The binder covered a stretch of strands and loops on a DUF4367 domain-containing protein from Compostibacillus humi. Hydrophobic side chains lay across the strands, with polar and charged ones around them. Every structure here was modelled, and each verdict on binding is a prediction drawn from how the modelled interface was rated.

The target sequence was: MDKAKEIFQDETPVNVNYEAEDFSLYVPKRFDINSADEHNVILQDGDQKYIVFYNELEDSRSKLHYNEAKTIGTLAFEAFEDEGKFGYIRIMPDEGEGYEIQVGIGGVKITTLTKKGNMEKDAEEMMNIAKSIVANS

The starting minibinder was: SKKELKLFRIIKSSDRGYLESLGKRKGLSEEEVDALLREMLMQFYPEFVDKGEITEEEFFEIVYQ

In silico complex, binder last:
């Protein structure tokens, strides 16, 4: 949780290196592009997938995804806000001993299914990816 | 598989949210938005319903949780 907040607050730019159809993003070197469409890019690291969703109708300060993420049974749910953007992280239980992590910044939302040992690194990486997203043209 | 179905639900739930936002901005009726969502889901009908992973009823309810 604290790492996600640190990344959200860090003003260091995250440079894009992949251009999808309607937006561009940072893709970590170890990740592959599984598939992509107008609003979704599915990243893959081994058997683990990361669902990157972009809603261009919402700006960087939008709370739409945060409000939709509210539900019972969350293990952690924290909002972040600065002058130009609104972000959040939500952690939910998944089947077995797994977890669902969702991070968001405005119109961007990234979701993965992961294990406890990977959660901090996943949250950190996902927030970096979310920060990088820019609309094409 | 159960994991693939969950990932699909996550993706299509987000796509539904987009269509609802778009519908509000363009003044589409609730019925028109539902028709767009149904059309989008039909592309994946063979992958899930024809393979027997879920029923047709379950498939069309996937984004209404």
């Amino acid at each position: 949780m604290d790492k996600a907040k640190e990344i959200f607050q860090d003003e260091t730019p995250v440079n894009v290196n992949y251009e999808a159809e309607d937006f561009s993003l940072y893709v970590p070197k170890r990740f592959d592009i599984n598939s992509a469409d107008e609003h979704n890019v599915i990243l893959q690291d081994g058997d683990q997938k990361y669902i990157v969703f972009y809603n261009e109708l919402e700006d960087s300060r939008s709370k739409l995804h945060y409000n939709e993420a509210k539900t019972i049974g969350t293990l952690a749910f924290e909002a972040f806000e600065d002058e130009g953007k609104f972000g959040y992280i939500r952690i939910m239980p998944d089947e077995g001993e797994g977890y669902e992590i969702q991070v968001g910044i405005g119109g961007v939302k990234i979701t993965t299914l992961t294990k406890k040992g990977n959660m901090e690194k996943d949250a950190e990486e996902m927030m970096n990816i979310a920060k990088s997203i820019v609309a094409n043209s | 598989s159960k994991k693939e179905l969950k990932l699909f639900r996550i993706i299509k739930s987000s796509d539904r949210g987009y269509l609802e936002s778009l519908g509000k901005r363009k003044g589409l009726s609730e019925e028109e938005v539902d028709a767009l969502l149904r059309e989008m889901l039909m592309q994946f009908y063979p992958e899930f319903v024809d393979k027997g992973e879920i029923t047709e009823e379950e498939f069309f309810e996937i984004v209404y949780q």

The binder's first helix ran from the target's Asp94 and Glu100, over Ile51 and Phe53, to the loop carrying Leu57. Each round applied swaps to the reference, the best design so far.

The first round put arginine in place of the binder's Lys2, which grazed the target's Glu95, and histidine in place of Tyr18, which lay against His39, Asn55, Glu56 and Leu57 and hydrogen-bonded to Glu56. Predicted affinity was essentially unchanged. Arginine remained peripheral, and histidine kept all of tyrosine's contacts, probably because it too is a flat ring with a polar group.

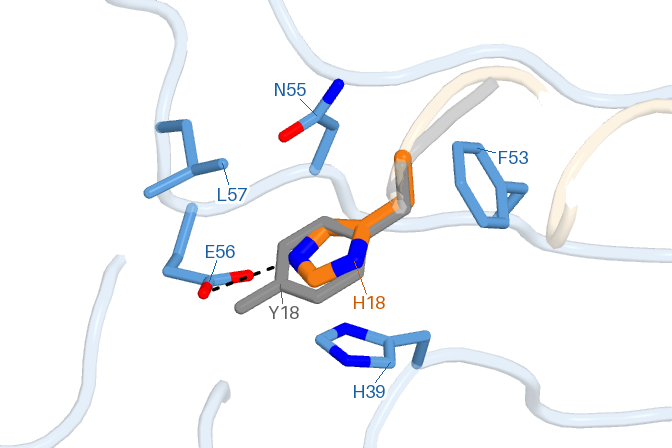
Histidine in place of Tyr18 near the target's His39, Glu56 and Leu57, with old side chains gray, new ones orange and target residues blue. The close-ups each come from a single predicted structure, whose polar contacts are dashed; only those that persist from model to model count as bonds in the text.

Next came valine in place of Leu7, which touched the target's Ile51 and Leu113, and aspartate in place of Ser14, which met Phe53 and hydrogen-bonded to Lys109. The modelled interaction held steady. The shorter valine reached only Ile51, while aspartate formed a salt bridge with Lys109. Either both changes were minor or they cancelled out.

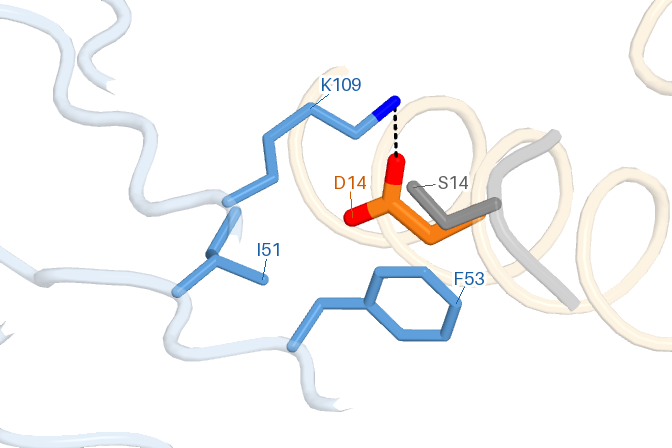
Aspartate in place of Ser14, beside the target's Phe53 and Lys109.

The third round tried valine in place of both Ser14, the partner of the target's Lys109, and Tyr18, the ring against the Glu56 loop. Predicted affinity was far lower, and the binder could not be placed reliably. Valine's side chain makes no hydrogen bonds and is less comfortable in a helix, so either swap could have been responsible.

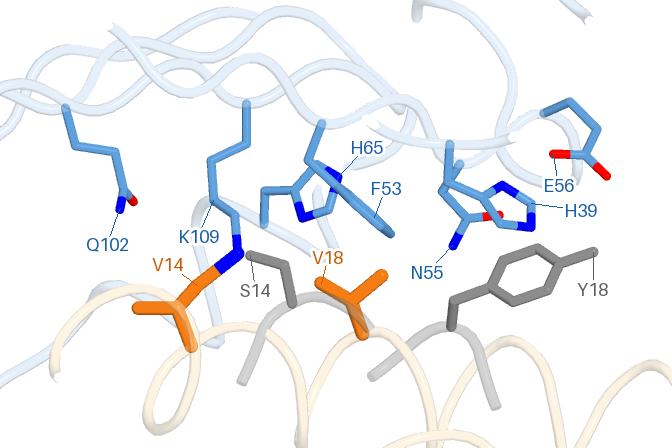
Valine in place of Ser14 and Tyr18, near the target's His39, Phe53 and Lys109.

Then came histidine in place of Lys6, which formed salt bridges with the target's Asp94 and Glu100 and touched Leu113, and asparagine in place of Tyr18, the hydrogen-bond partner of Glu56. The modelled interaction got much weaker, leaving no trustworthy pose. Histidine is mostly uncharged and asparagine is small, so contacts may have failed at both ends of the helix.

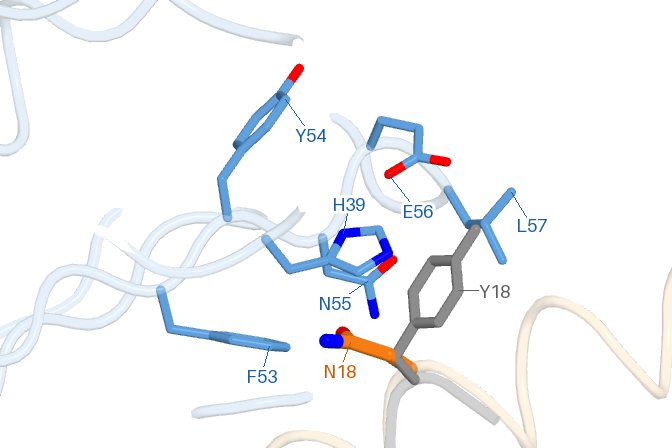
Asparagine in place of Tyr18, laid onto the earlier pose near the target's His39, Glu56 and Leu57.

Round five brought isoleucine in place of Leu7, which sat on the target's Ile51 and Leu113, and tryptophan in place of Tyr18, wedged between His39 and Leu57. Predicted affinity hardly moved, so the starting design remained the reference. Isoleucine lost Leu113, and the binder's Ile11 lost Ile51. Tryptophan kept the Glu56 hydrogen bond and most of the packing, suggesting that this site accepted different rings able to donate a hydrogen bond.

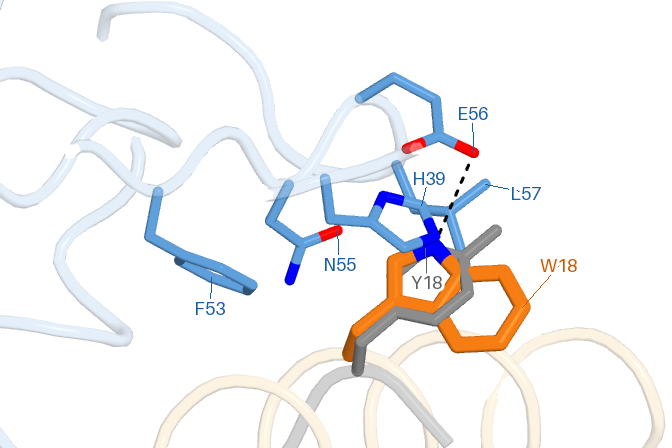
Tryptophan in place of Tyr18, beside the target's His39, Glu56 and Leu57.

The next swaps were glycine in place of Ser14, which contacted the target's Phe53 and Lys109, and glutamate in place of Ser21, which touched Leu57. Predicted affinity was far higher, and this design became the reference. Glycine made little contact, while glutamate hydrogen-bonded to Asn55 and lay along Leu57 and Glu58, despite sharing the latter's charge. On the binder's second helix, Phe44 gained contact with Asp37 and Ile42, and Glu47 bonded to Asn34. Longer reach at 21 and less bulk at 14 may have let the binder settle differently, though neither was tested alone.

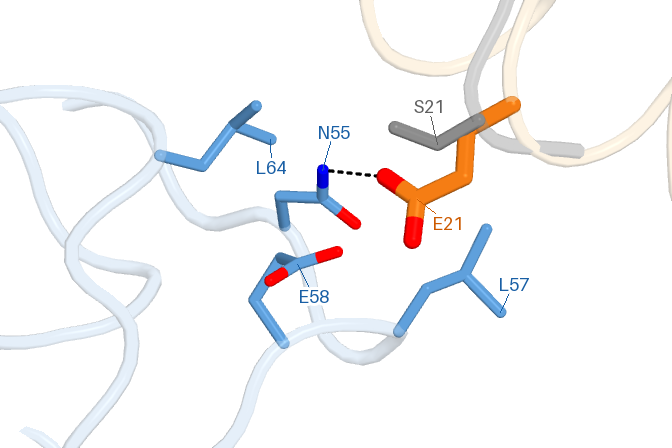
Glutamate in place of Ser21, near the target's Asn55, Leu57 and Glu58.

Round seven put leucine in place of Glu21, the new partner of the target's Asn55, and aspartate in place of Glu47, which bonded to Asn34, touched Ser35 and Ile42, and paired with Lys49. The modelled interaction weakened sharply. Leucine kept the packing but lost the hydrogen bond. Aspartate, one carbon shorter, held no lasting contact, and the binder's Phe44 and Phe48 left Ile42. Glutamate's length may have helped secure the second helix.

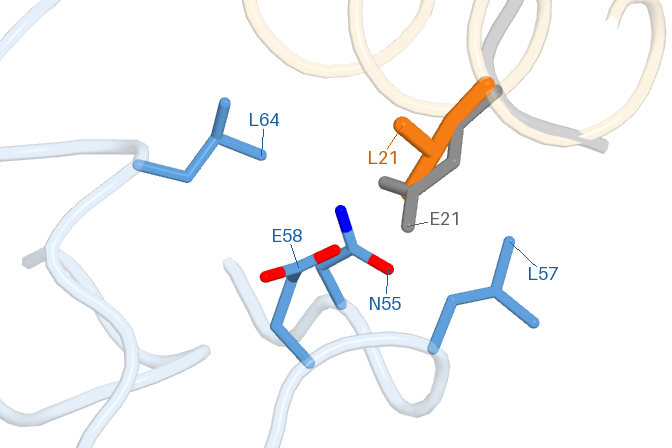
Leucine in place of Glu21, near the target's Asn55, Leu57 and Glu58.

There followed lysine in place of Leu7, now resting on the target's Lys49, Ile51 and Leu113, and glutamate in place of Arg25, which lay on Leu57 and hydrogen-bonded to its backbone. Predicted affinity fell a long way. The binder adopted a different pose, with Lys7 paired to Glu58 and Glu25 just brushing Lys49. A charge on the hydrophobic patch and an acid by the acidic loop could each have disfavored the original arrangement.

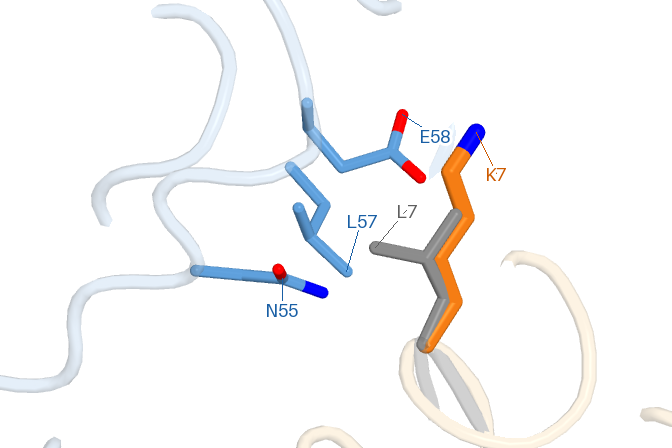
Lysine in place of Leu7, with the old binder laid onto the new pose near the target's Leu57 and Glu58.

Round nine tested asparagine in place of Ile11, which covered the target's Ile42 and Ile51, and glutamine in place of Glu53, a binder loop residue paired with Lys49. The modelled interaction got weaker. Asparagine retained only Ile51, glutamine lost the salt bridge, and the binder's Phe44 came off the target. New salt bridges elsewhere apparently did not make up for the lost packing and charge pair.

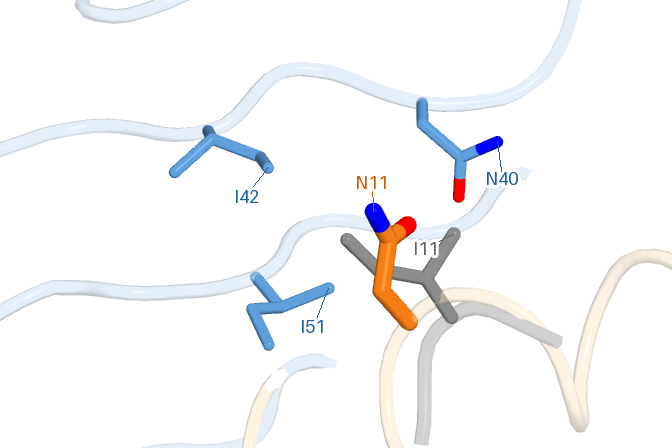
Asparagine in place of Ile11, near the target's Ile42 and Ile51.

Next were leucine in place of Lys6, the partner of the target's Asp94 and Glu100, and glutamine in place of Tyr18, bonded to Glu56. Predicted affinity was much lower, with no dependable pose. Leucine cannot form salt bridges and glutamine lacks a ring's broad face, so either loss might explain it.

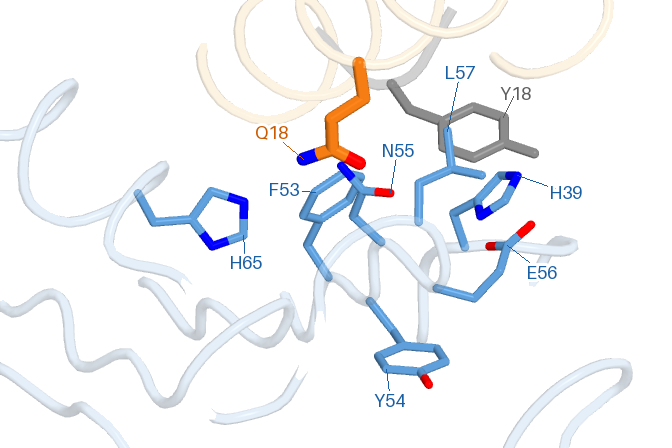
Glutamine in place of Tyr18, laid onto the earlier pose near the target's His39, Glu56 and Leu57.

Round eleven combined asparagine in place of Tyr18, which lay against the target's His39 and the Glu56 loop, with isoleucine in place of Phe48, which touched Ile42. The modelled interaction became far weaker, and the binder's placement was uncertain. Asparagine at 18 had now fared badly with two different companions, which pointed toward the missing ring without clearing the other swaps.

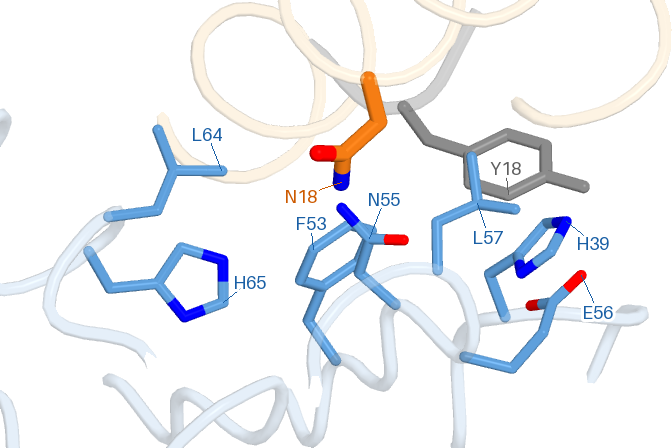
Asparagine in place of Tyr18, laid onto the earlier pose near the target's His39, Phe53 and Leu57.

Then came glutamate in place of Asp15, which bonded to the target's Asn40 but sat near the like-charged Asp37, and methionine in place of Tyr18, the donor to Glu56. Predicted affinity dropped steeply. Glutamate added a hydrogen bond to His39 yet stayed close to Asp37. Methionine packed in tyrosine's site but lost Glu56, and the binder's Arg25 lost its bond to the Leu57 backbone. Packing alone seemed insufficient at 18.

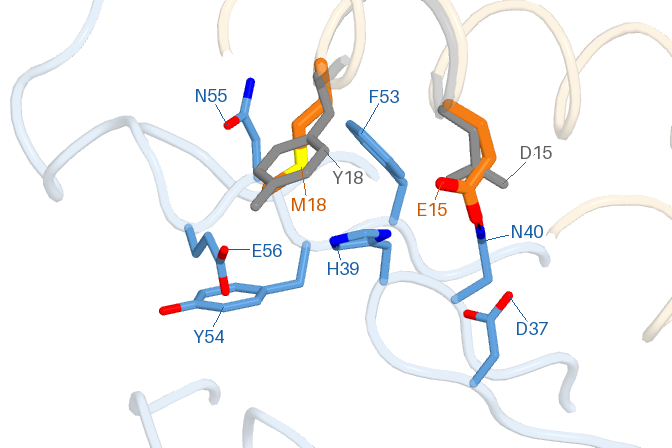
Methionine in place of Tyr18 and glutamate in place of Asp15, near the target's Asp37, His39 and Glu56.

Round thirteen introduced phenylalanine in place of Leu7, on the target's Lys49, Ile51 and Leu113, and glutamine in place of Leu22, on Leu57. Predicted affinity was lower. Phenylalanine kept the same partners, but glutamine scarcely reached Leu57, and the binder's Phe44 and Glu47 lost contacts. Less hydrophobic cover on Leu57, or extra bulk at 7 shifting the second helix, could account for this.

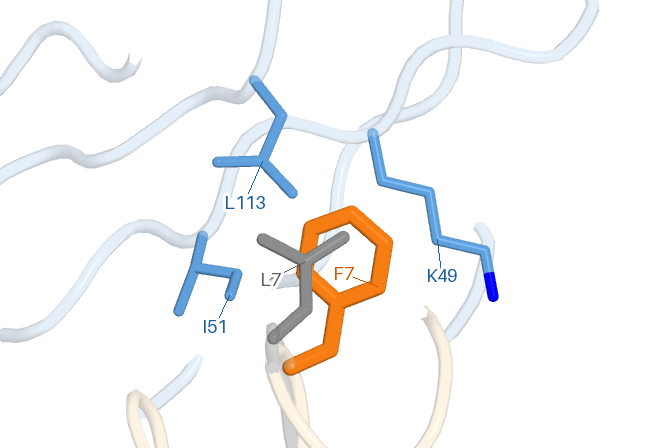
Phenylalanine in place of Leu7, against the target's Lys49, Ile51 and Leu113.

The following round put tyrosine in place of Glu4, which skimmed the target's Lys49, and isoleucine in place of Leu22, which rested on Leu57. The modelled interaction was far weaker, and no convincing pose emerged. The old contacts did not explain so large an effect.

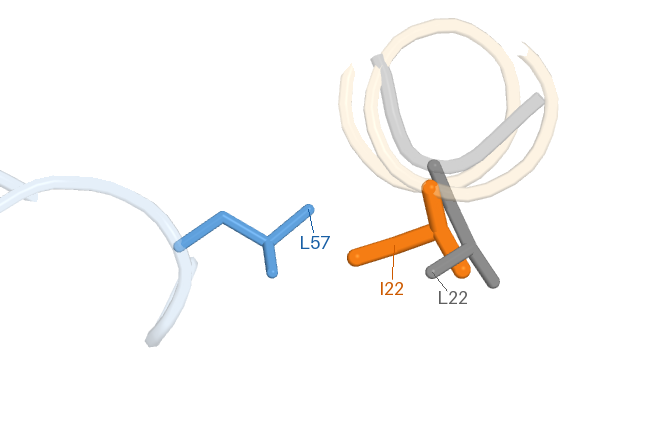
Isoleucine in place of Leu22, laid onto the earlier pose beside the target's Leu57.

Round fifteen tried leucine in place of Asp15, bonded to the target's Asn40 and close to Asp37, and glutamate in place of Phe60, which had no regular target contact. The modelled interaction got stronger, making this the new reference. Leucine settled against His39, the binder's Arg25 gained a salt bridge with Glu58, and Glu60 stayed out of the interface. Relief of the repulsion with Asp37 was a plausible reason, although an indirect effect of Glu60 could not be excluded.

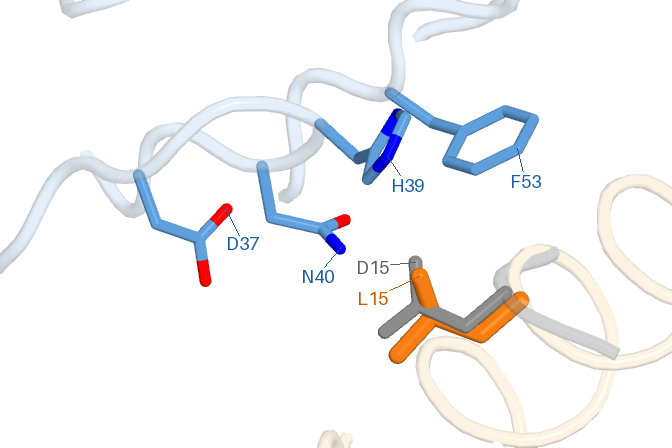
Leucine in place of Asp15, near the target's Asp37, His39 and Asn40.

Round sixteen put serine in place of both Gly14, which grazed the target's Phe53 and Lys109, and Glu21, which met Asn55, Leu57 and Glu58. Predicted affinity stayed about level, and the reference stood. Ser14 regained its bond to Lys109, while Ser21 hardly touched Leu57 and the binder's Arg25 lost its salt bridge. Undoing the earlier pair of swaps cost little here, so their benefit apparently depended on the rest of the sequence.

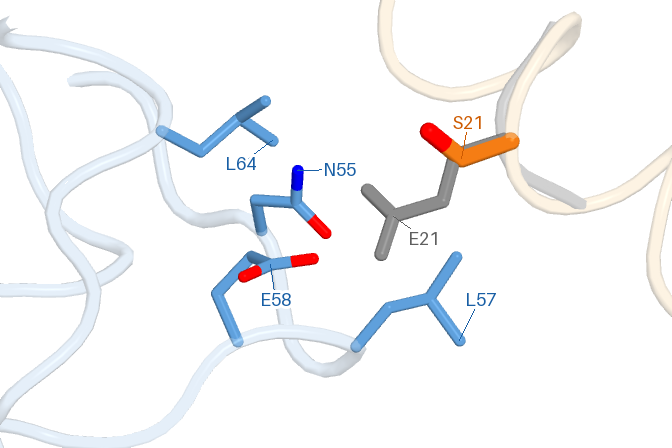
Serine in place of Glu21, near the target's Asn55, Leu57 and Glu58.

The best design overall came from round fifteen and carried Gly14, Leu15, Glu21 and Glu60. Its interface was modelled with confidence, and its predicted affinity was far higher than at the start.

Its sequence was: SKKELKLFRIIKSGLRGYLEELGKRKGLSEEEVDALLREMLMQFYPEFVDKGEITEEEFEEIVYQ

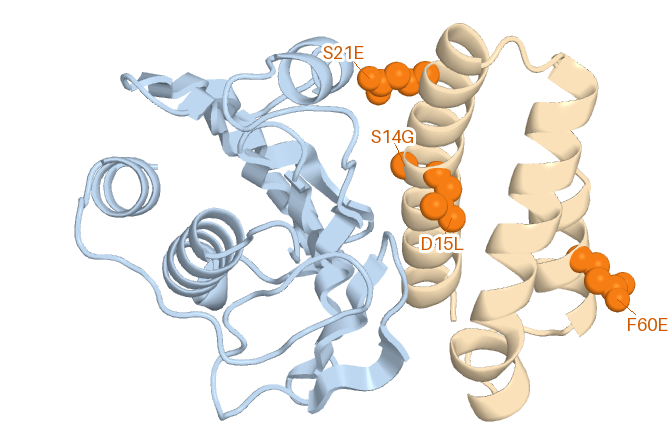
The whole final complex, with the target pale blue, the binder pale orange and side chains that differ from the start as orange spheres.

Because swaps came in pairs, the lessons for single positions remained inferences. The predictions favored a hydrogen-bonding ring at binder position 18, facing the target's His39 and Glu56, with tyrosine, histidine and tryptophan all serving. They favored aliphatic side chains at 7 and 11 over Ile51, and leucine at 22 on Leu57. Around these, the preferred designs kept Lys6 against Asp94 and Glu100, Arg25 at the Leu57 loop, Phe44 and Phe48 on Ile42, and Glu47 and Glu53 reaching Lys49. Position 14 accepted glycine, serine or aspartate, 21 took glutamate or serine, and 15 appeared to prefer leucine to an acid near Asp37. The changes to avoid, by these predictions, were losing the ring at 18, putting polar or charged groups on the hydrophobic contacts, and shortening, neutralizing or reversing the charged side chains around the rim.